# Mutations in a nanobody designed against XisI

Target, the XisI protein from Cyanophyceae: MDTMMFYQNTVEKILKDYAEIPYSYGDIRQYVIVDAERTHFLLFNEGWNGKKRVHGVVTHVEIRDSKLWIHFDGTEDGITDELVTAGISKENIVLAFHPPQVRQHTGYAIA

Starting nanobody (numbered sequentially along the chain): DVQLVESGGGLVQPGGSLRLSCAASESIDGIFRMAWYRQGPGEQRELVAVINSKGRTNYADSVKGRFTISRDNAKNMVYLLMSNLRPEDTAVYYCNRIRGTPWGQGTQVTVSS

A model of the two together, with the target as the first chain:
């Protein structure tokens, strides 16, 4: 399995596993959206908490330049530890929700 | 595939307690989430408890406050401590990783007076 396919399969699996965990409030479901080129992976939630509409992206990962760019991650524990446990090196993960100046202090890739 | 053997089920009265065990054939250190499911008569298998490798747990609303999931990675064991059992908890209980296959045979829990 080449590196691109390994990244694609790993990200999709992690997000789909997250989507299976029961939400603790409301009538909310989570599901994974993947673009046609399989370079963008979104964990999405949708539903209702009483009369309040719940609708949005929980996590957004892009595969770009042979690295995982985490543009947003609203999961409780973050997905980075799970990615590392699955065998993806920190040097191949970019915390894109930080400006580049902050990234140099994280132990992950700057770009 | 990890083989899973569930045990500890039985007949118990309402309000009683049971501790279920799940023995895995391989190390579970690399398995980020382990879970207990249950399947009642004529029902779909439902997730009741999840534990991740950091010890964070999630529970279905129907069992929250009464059930406690735990894992012992050194022994390749997952446990479900069930307290204040109710007749509606009657089911075959299974352990697995999230979205995992294959399933073990499960362990029957029957809550009846």
């Amino acid at each position: 399995m080449d590196t691109m396919m390994f990244y694609q399969n790993t990200v999709e699996k992690i997000l789909k596993d997250y989507a299976e965990i029961p939400y603790s409030y409301g009538d909310i479901r989570q599901y994974v959206i993947v673009d046609a080129e399989r370079t963008h992976f979104l964990l999405f939630n949708e539903g209702w908490n009483g009369k309040k509409r719940v609708h949005g992206v929980v996590t957004h990962v892009e595969i770009r330049d042979s690295k995982l760019w985490i543009h947003f991650d609203g999961t409780e524990d973050g997905i980075t530890d799970e990615l590392v446990t699955a065998g993806i090196s920190k040097e191949n993960i970019v915390l894109a929700f930080h400006p580049p100046q902050v990234r140099q202090h994280t132990g992950y890739a700057i770009a | 595939d990890v083989q899973l053997v569930e045990s500890g089920g039985g007949l118990v009265q309402p309000g009683g307690s049971l501790r279920l065990s799940c023995a895995a054939s391989e190390s579970i250190d690399g398995i980020f989430r382990m879970a207990w499911y249950r399947q009642g008569p004529g029902e779909q298998r439902e997730l009741v408890a999840v534990i991740n490798s950091k010890g964070r747990t999630n529970y279905a609303d129907s069992v929250k406050g009464r059930f406690t999931i735990s894992r012992d990675n050194a022994k390749n064991m997952v446990y479900l401590l069930m307290s204040n059992l109710r007749p509606e908890d009657t089911a075959v209980y299974y352990c697995n990783r999230i979205r995992g296959t294959p399933w073990g045979q499960g362990t029957q829990v029957t809550v009846s007076s």

All structures and binding effects reported here were computed, and experiments would be needed to confirm them.

## R33T

The R33T mutation sharply decreased predicted affinity. In the starting design, R33 in CDR1 lay against target Y18 and I21 and formed a salt bridge with E82. The variant could not be placed reliably on the target, probably because short, neutral threonine supplied neither the reach nor the charge of arginine. The starting design remained the current lead.

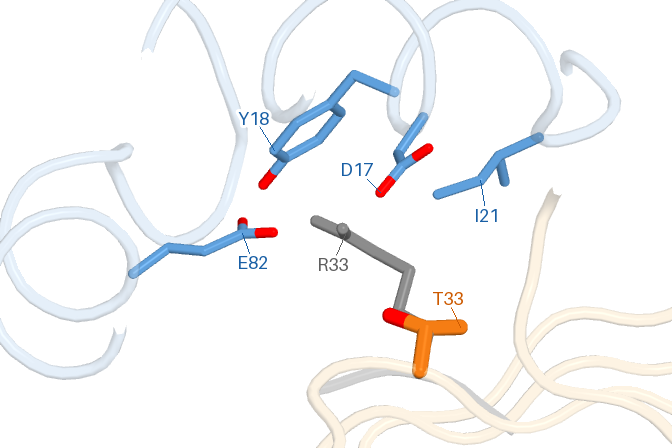
R33T overlaid on the earlier pose near Y18, I21 and E82, with the old side chain gray, the new one orange and target residues blue. In every panel, a dashed line is a polar contact in that particular model; the text goes by what most predictions agree on, which may be fewer bonds.

## R56K and R99Y

With R56K and R99Y together, predicted affinity was much lower. R56 in CDR2 had formed salt bridges with target E76 and D77, while R99 in CDR3 paired with D17 and rested against K16 and E20. Lysine retained a positive charge and tyrosine did not, but the variant's pose was uncertain and neither mutation could be singled out.

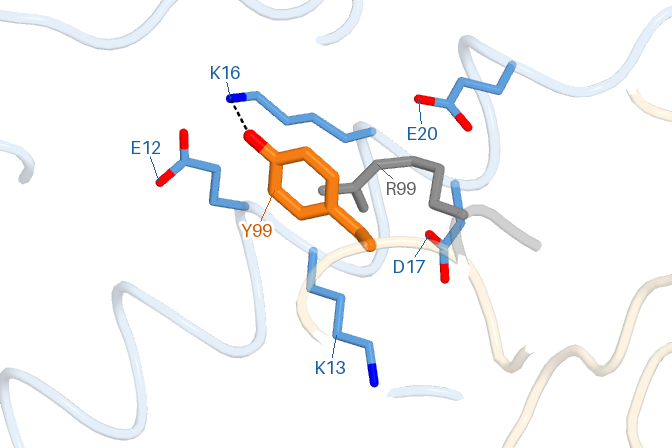
R99Y near target K16, D17 and E20.

## F32R

F32R was strongly disfavored by the calculation. The F32 ring in CDR1 had rested against E82 in a target helix. Although arginine might have paired with that glutamate, no dependable binding mode emerged, suggesting that the ring's shape and nonpolar surface mattered more here than a complementary charge.

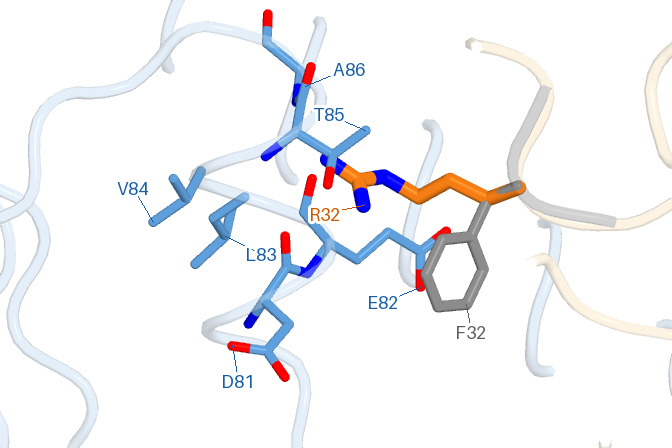
F32R overlaid on the earlier pose, near target D81, E82 and T85.

## F32K and R56Y

The variant carrying F32K and R56Y was expected to be a far weaker binder. It exchanged the ring beside target E82 for a flexible, charged chain and removed the charge facing E76 and D77. Its placement was unresolved, and either mutation could have contributed.

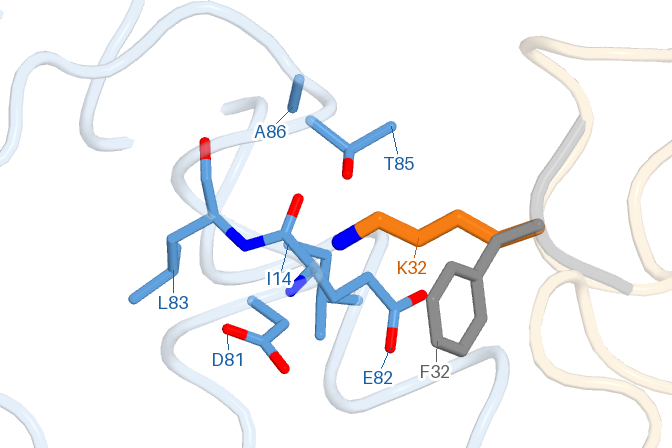
F32K overlaid on the earlier pose, near target D81, E82 and T85.

## F32I and I98T

Predicted affinity fell steeply for F32I with I98T. Isoleucine kept binder position 32 hydrophobic but lacked the flat face that had met target E82. In CDR3, threonine offered less nonpolar surface than I98, which had leaned on target D17 and E20. Poorer packing at either site was plausible, although no reliable pose was available to show it.

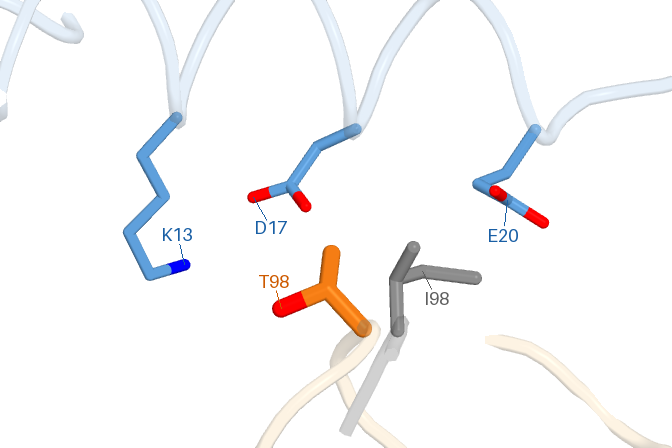
I98T near target K13, D17 and E20.

## R56S and I98L

The R56S and I98L variant was predicted to bind more weakly. Serine could not form the salt bridges that R56 made with target E76 and D77, and leucine changed the branching of the side chain beside D17 and E20. The new contacts could not be established, so the cost of each mutation remained unknown.

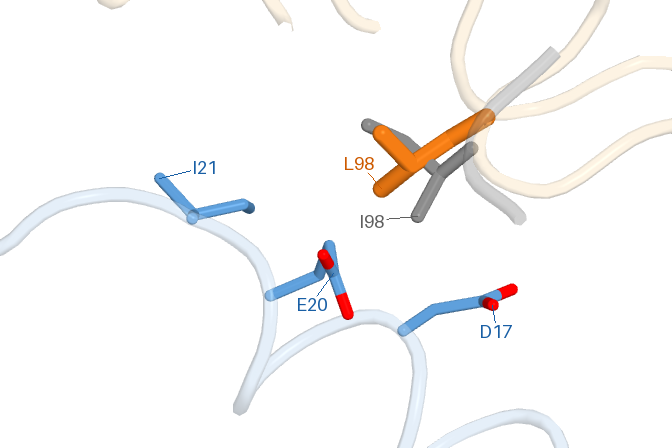
I98L near target D17, E20 and I21.

## F32W and R56K

Combining F32W with R56K lowered predicted affinity considerably. Both mutations preserved the side chain's general character, aromatic beside target E82 and positive beside E76 and D77. The complex nevertheless could not be modelled with confidence, which suggested that size or shape also mattered at one or both sites.

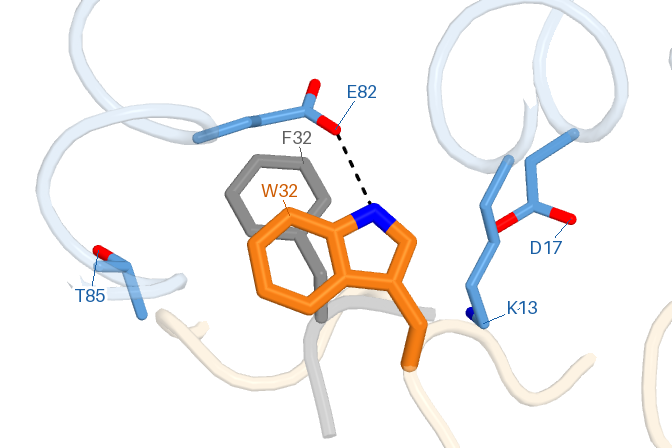
F32W near target D17, E82 and T85.

## R33M and R99H

The calculation heavily disfavored R33M with R99H. Methionine could in principle have kept some nonpolar contact with target Y18 and I21, but it had no charge for E82. Histidine, shorter than R99 and mostly neutral, was an unlikely partner for target D17. The variant had no well-defined pose.

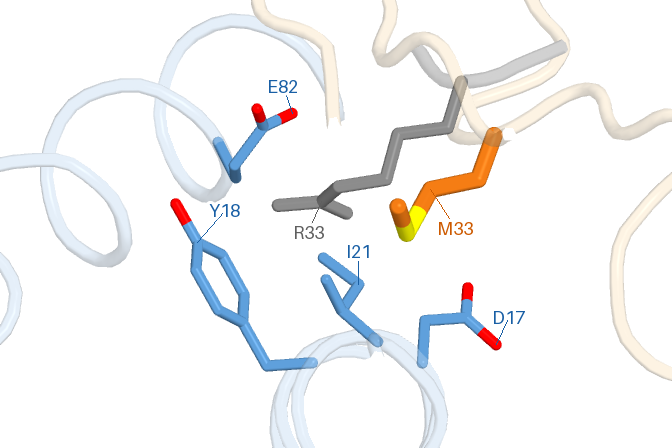
R33M near target Y18, I21 and E82.

## R33M and R99G

Pairing R33M with R99G also gave a much lower predicted affinity. Along with removing the charge that paired with target E82, this variant deleted the side chain that had reached K16, D17 and E20. Glycine may also have loosened CDR3, but the uncertain structure left these effects inseparable.

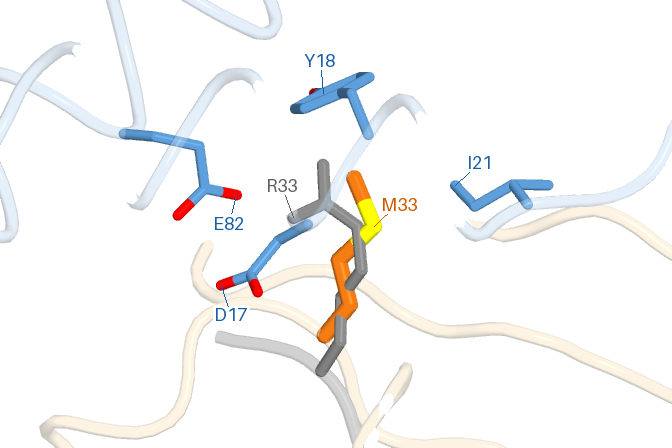
R33M near target D17, Y18, I21 and E82.

## N52K

N52K alone caused a large decrease in predicted affinity. N52 in CDR2 had donated a hydrogen bond to D77 in a target loop. Lysine offered that aspartate an opposite charge, yet no convincing pose resulted. Its side chain may have been too long for a position suited to a short polar group.

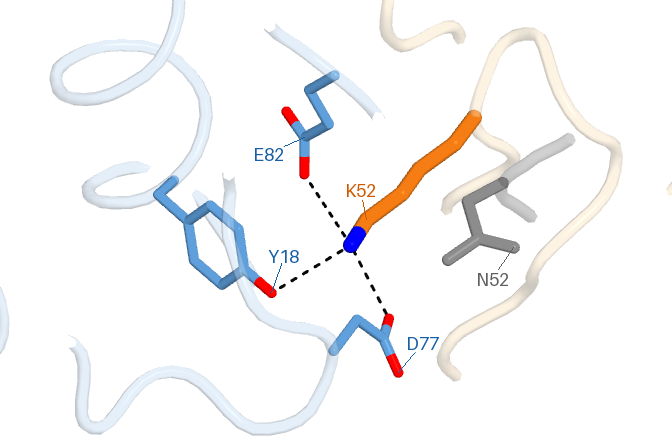
N52K near target Y18, D77 and E82.

## R56K

On its own, R56K was predicted to bind far more weakly. Retaining the charge opposite target E76 and D77 was therefore insufficient. Lysine's amine may have reproduced the hydrogen-bonding geometry of arginine's flat end group poorly, although the pose was too doubtful to confirm this. The mutation could also have accounted for the predicted losses in the earlier pairs that contained it.

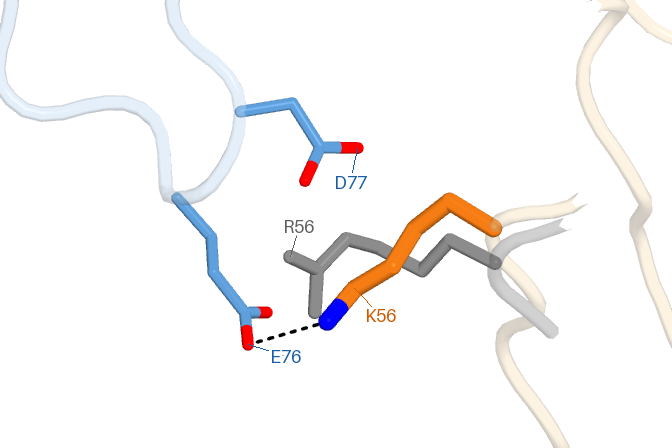
R56K beside target E76 and D77.

## R56N and N58W

Predicted affinity increased with R56N and N58W, and this variant replaced the starting design as the current lead. N56 gave up the salt bridges to target E76 and D77 but stayed against D77 and formed a hydrogen bond with it. Elsewhere in CDR2, N58 had touched only target I21, whereas W58 covered both I21 and P22 and hydrogen-bonded to the P22 backbone. Binder R33 lost its contact with Y18.

Tryptophan's broad ring and NH group appeared well matched to this nonpolar loop segment and its backbone. The gain could not be assigned to either mutation alone, but it showed that binder position 56 did not need a charge in this combination.

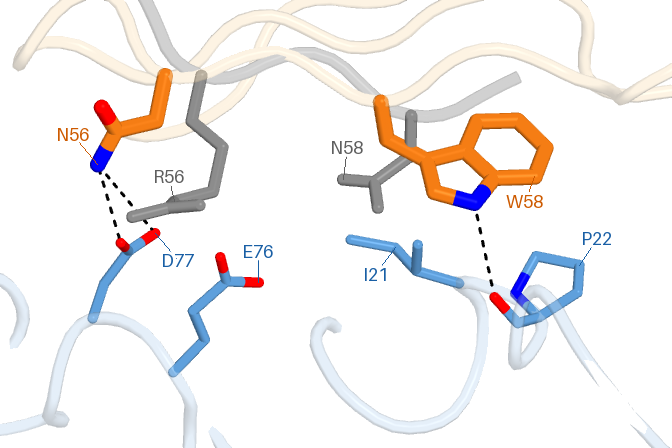
R56N and N58W with target I21, P22, E76 and D77.

## F32T and K54R

Against the new lead, F32T with K54R was expected to be a much weaker binder. Threonine removed the ring beside target E82, and arginine enlarged the CDR2 side chain that formed a salt bridge with D81. No trustworthy pose was obtained. The result agreed with the other replacements of F32, leaving the effect of K54R unclear.

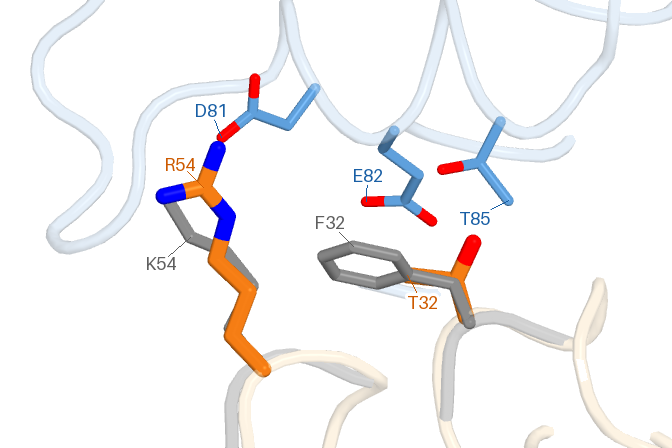
F32T and K54R overlaid on the earlier pose, near target D81, E82 and T85.

## R99D

R99D greatly reduced predicted affinity. The long, positive R99 had paired with target D17 and lain along K16 and E20. Aspartate shortened this side chain and reversed its charge next to acidic residues. The variant's position on the target was uncertain, but repulsion and lost contact were both reasonable explanations.

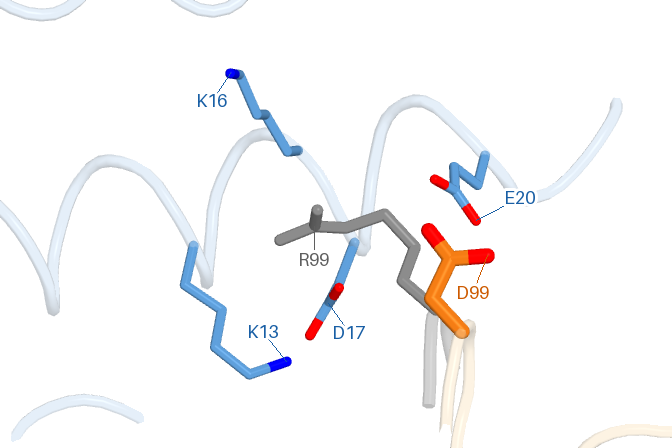
R99D near target K13, K16, D17 and E20.

## N52S

N52S was predicted to bind more tightly and became the current lead, retaining N56 and W58. Serine preserved the hydrogen bond to target D77, and the gains appeared at other binder residues: F32 now touched D77, R33 regained contact with Y18, and K54 hydrogen-bonded to the D77 backbone. The smaller side chain may have let CDR1 and CDR2 settle closer to the target, consistent with the unfavorable prediction for the longer lysine.

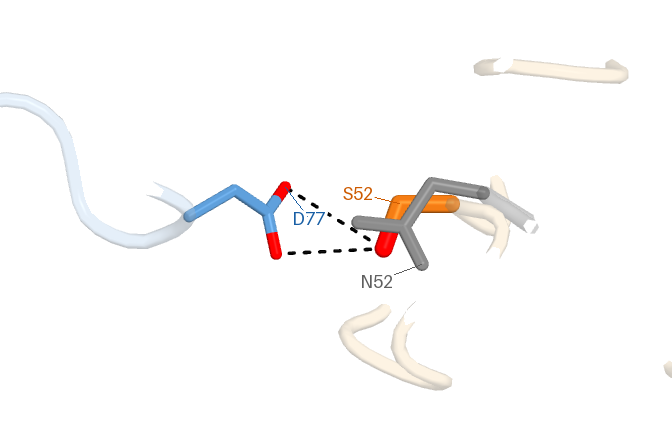
N52S beside target D77.

## R99I

Predicted affinity was far lower with R99I than for the current lead. Isoleucine could neither maintain the salt bridge to target D17 nor easily match arginine's reach along K16 and E20, and the binding mode was unresolved. Because this mutation added no negative charge, it suggested that losing arginine was costly even without repulsion.

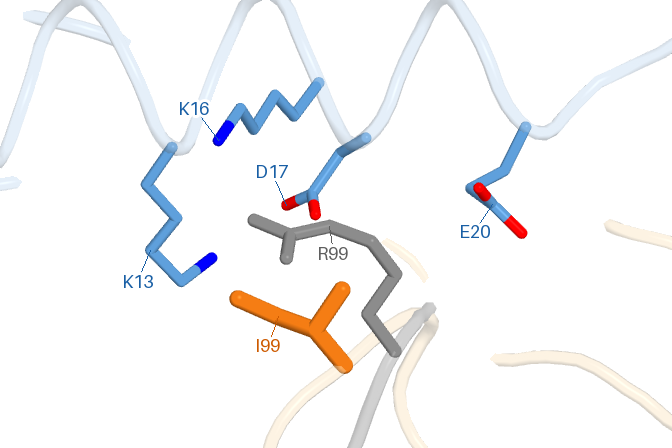
R99I overlaid on the earlier pose, near target K16, D17 and E20.

## K54Y and R99N

The K54Y and R99N pair was strongly disfavored by the calculation. In the current lead, K54 lay against target D77, hydrogen-bonded to its backbone and paired with D81, while R99 paired with D17. Both replacements were neutral and could not sustain those salt bridges. No firm pose emerged, and the sensitivity of binder position 99 left the role of K54Y uncertain.

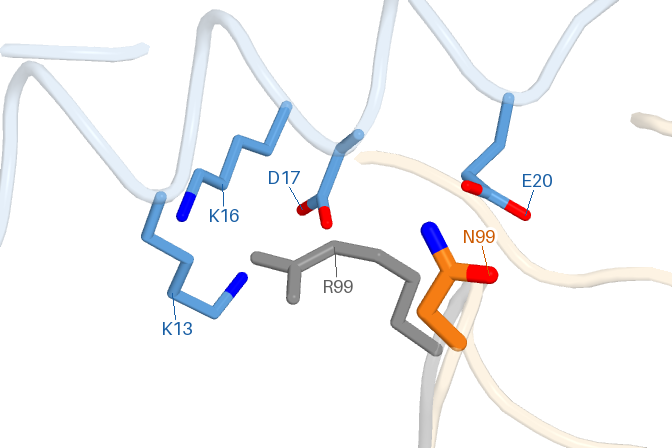
R99N overlaid on the earlier pose, near target K16, D17 and E20.

## R33K and S52A

A large drop in predicted affinity followed R33K with S52A. By this stage, R33 lay against target Y18, hydrogen-bonded to it and formed salt bridges with both D77 and E82. Lysine probably could not span all these partners, and alanine lacked the hydroxyl through which S52 engaged D77. Either loss could have explained the result, as the variant's placement was unreliable.

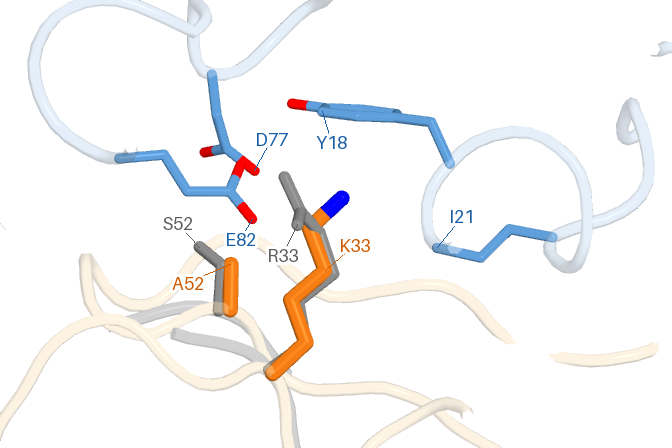
R33K and S52A overlaid on the earlier pose, near target Y18, D77 and E82.

## G30T and S53L

The variant with G30T and S53L had higher predicted affinity and became the current lead. In CDR1, T30 only grazed target T85, as glycine had. In CDR2, S53 had made no consistent target contact, and L53 brushed T85. Binder F32 also gained contact with T85. The larger side chains may have helped position that ring, but these marginal contacts did not clearly explain the gain or separate the two mutations.

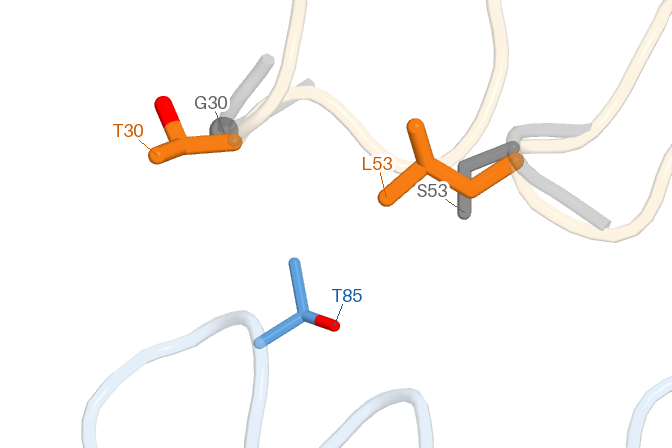
G30T and S53L near target T85.

## The resulting design

The best design overall carried G30T, N52S, S53L, R56N and N58W. Its interface was modelled with confidence, and it was expected to be a much stronger binder than the starting nanobody.

Final sequence: DVQLVESGGGLVQPGGSLRLSCAASESIDTIFRMAWYRQGPGEQRELVAVISLKGNTWYADSVKGRFTISRDNAKNMVYLLMSNLRPEDTAVYYCNRIRGTPWGQGTQVTVSS

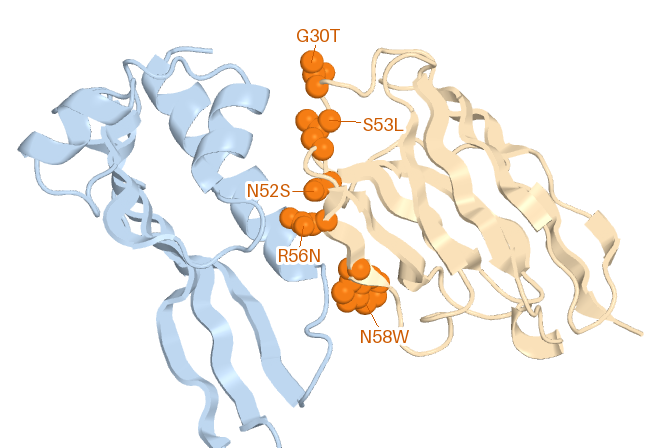
The final complex, with the target pale blue, the binder pale orange and side chains that differ from the start shown as orange spheres.

## What the predictions favored against XisI

The predictions favored long, positive side chains at particular points on a largely acidic surface. Binder R33 linked target Y18, D77 and E82, while R99 paired with D17, lay along K16 and E20, and hydrogen-bonded to the K13 backbone. Both positions were best left as arginine. K54 engaged target D81 and D77, although it was never mutated alone.

Around target D77, the calculations preferred small polar groups: serine at binder position 52 and, in combination with W58, asparagine at 56. Aromatic and nonpolar residues completed the interface, with F32 against target D77, E82 and T85, W58 over I21 and P22, and I98 beside D17 and E20. The evidence for I98 and W58 came only from paired mutations, as did that for the peripheral T30 and L53.

The predictions argued against replacing R33, F32 or R99, and against introducing positive charge merely because an acidic residue was nearby. Arginine at binder position 32 and lysine at 52 or 56 each greatly lowered predicted affinity, suggesting that charge helped only where the side chain's length and shape also fitted.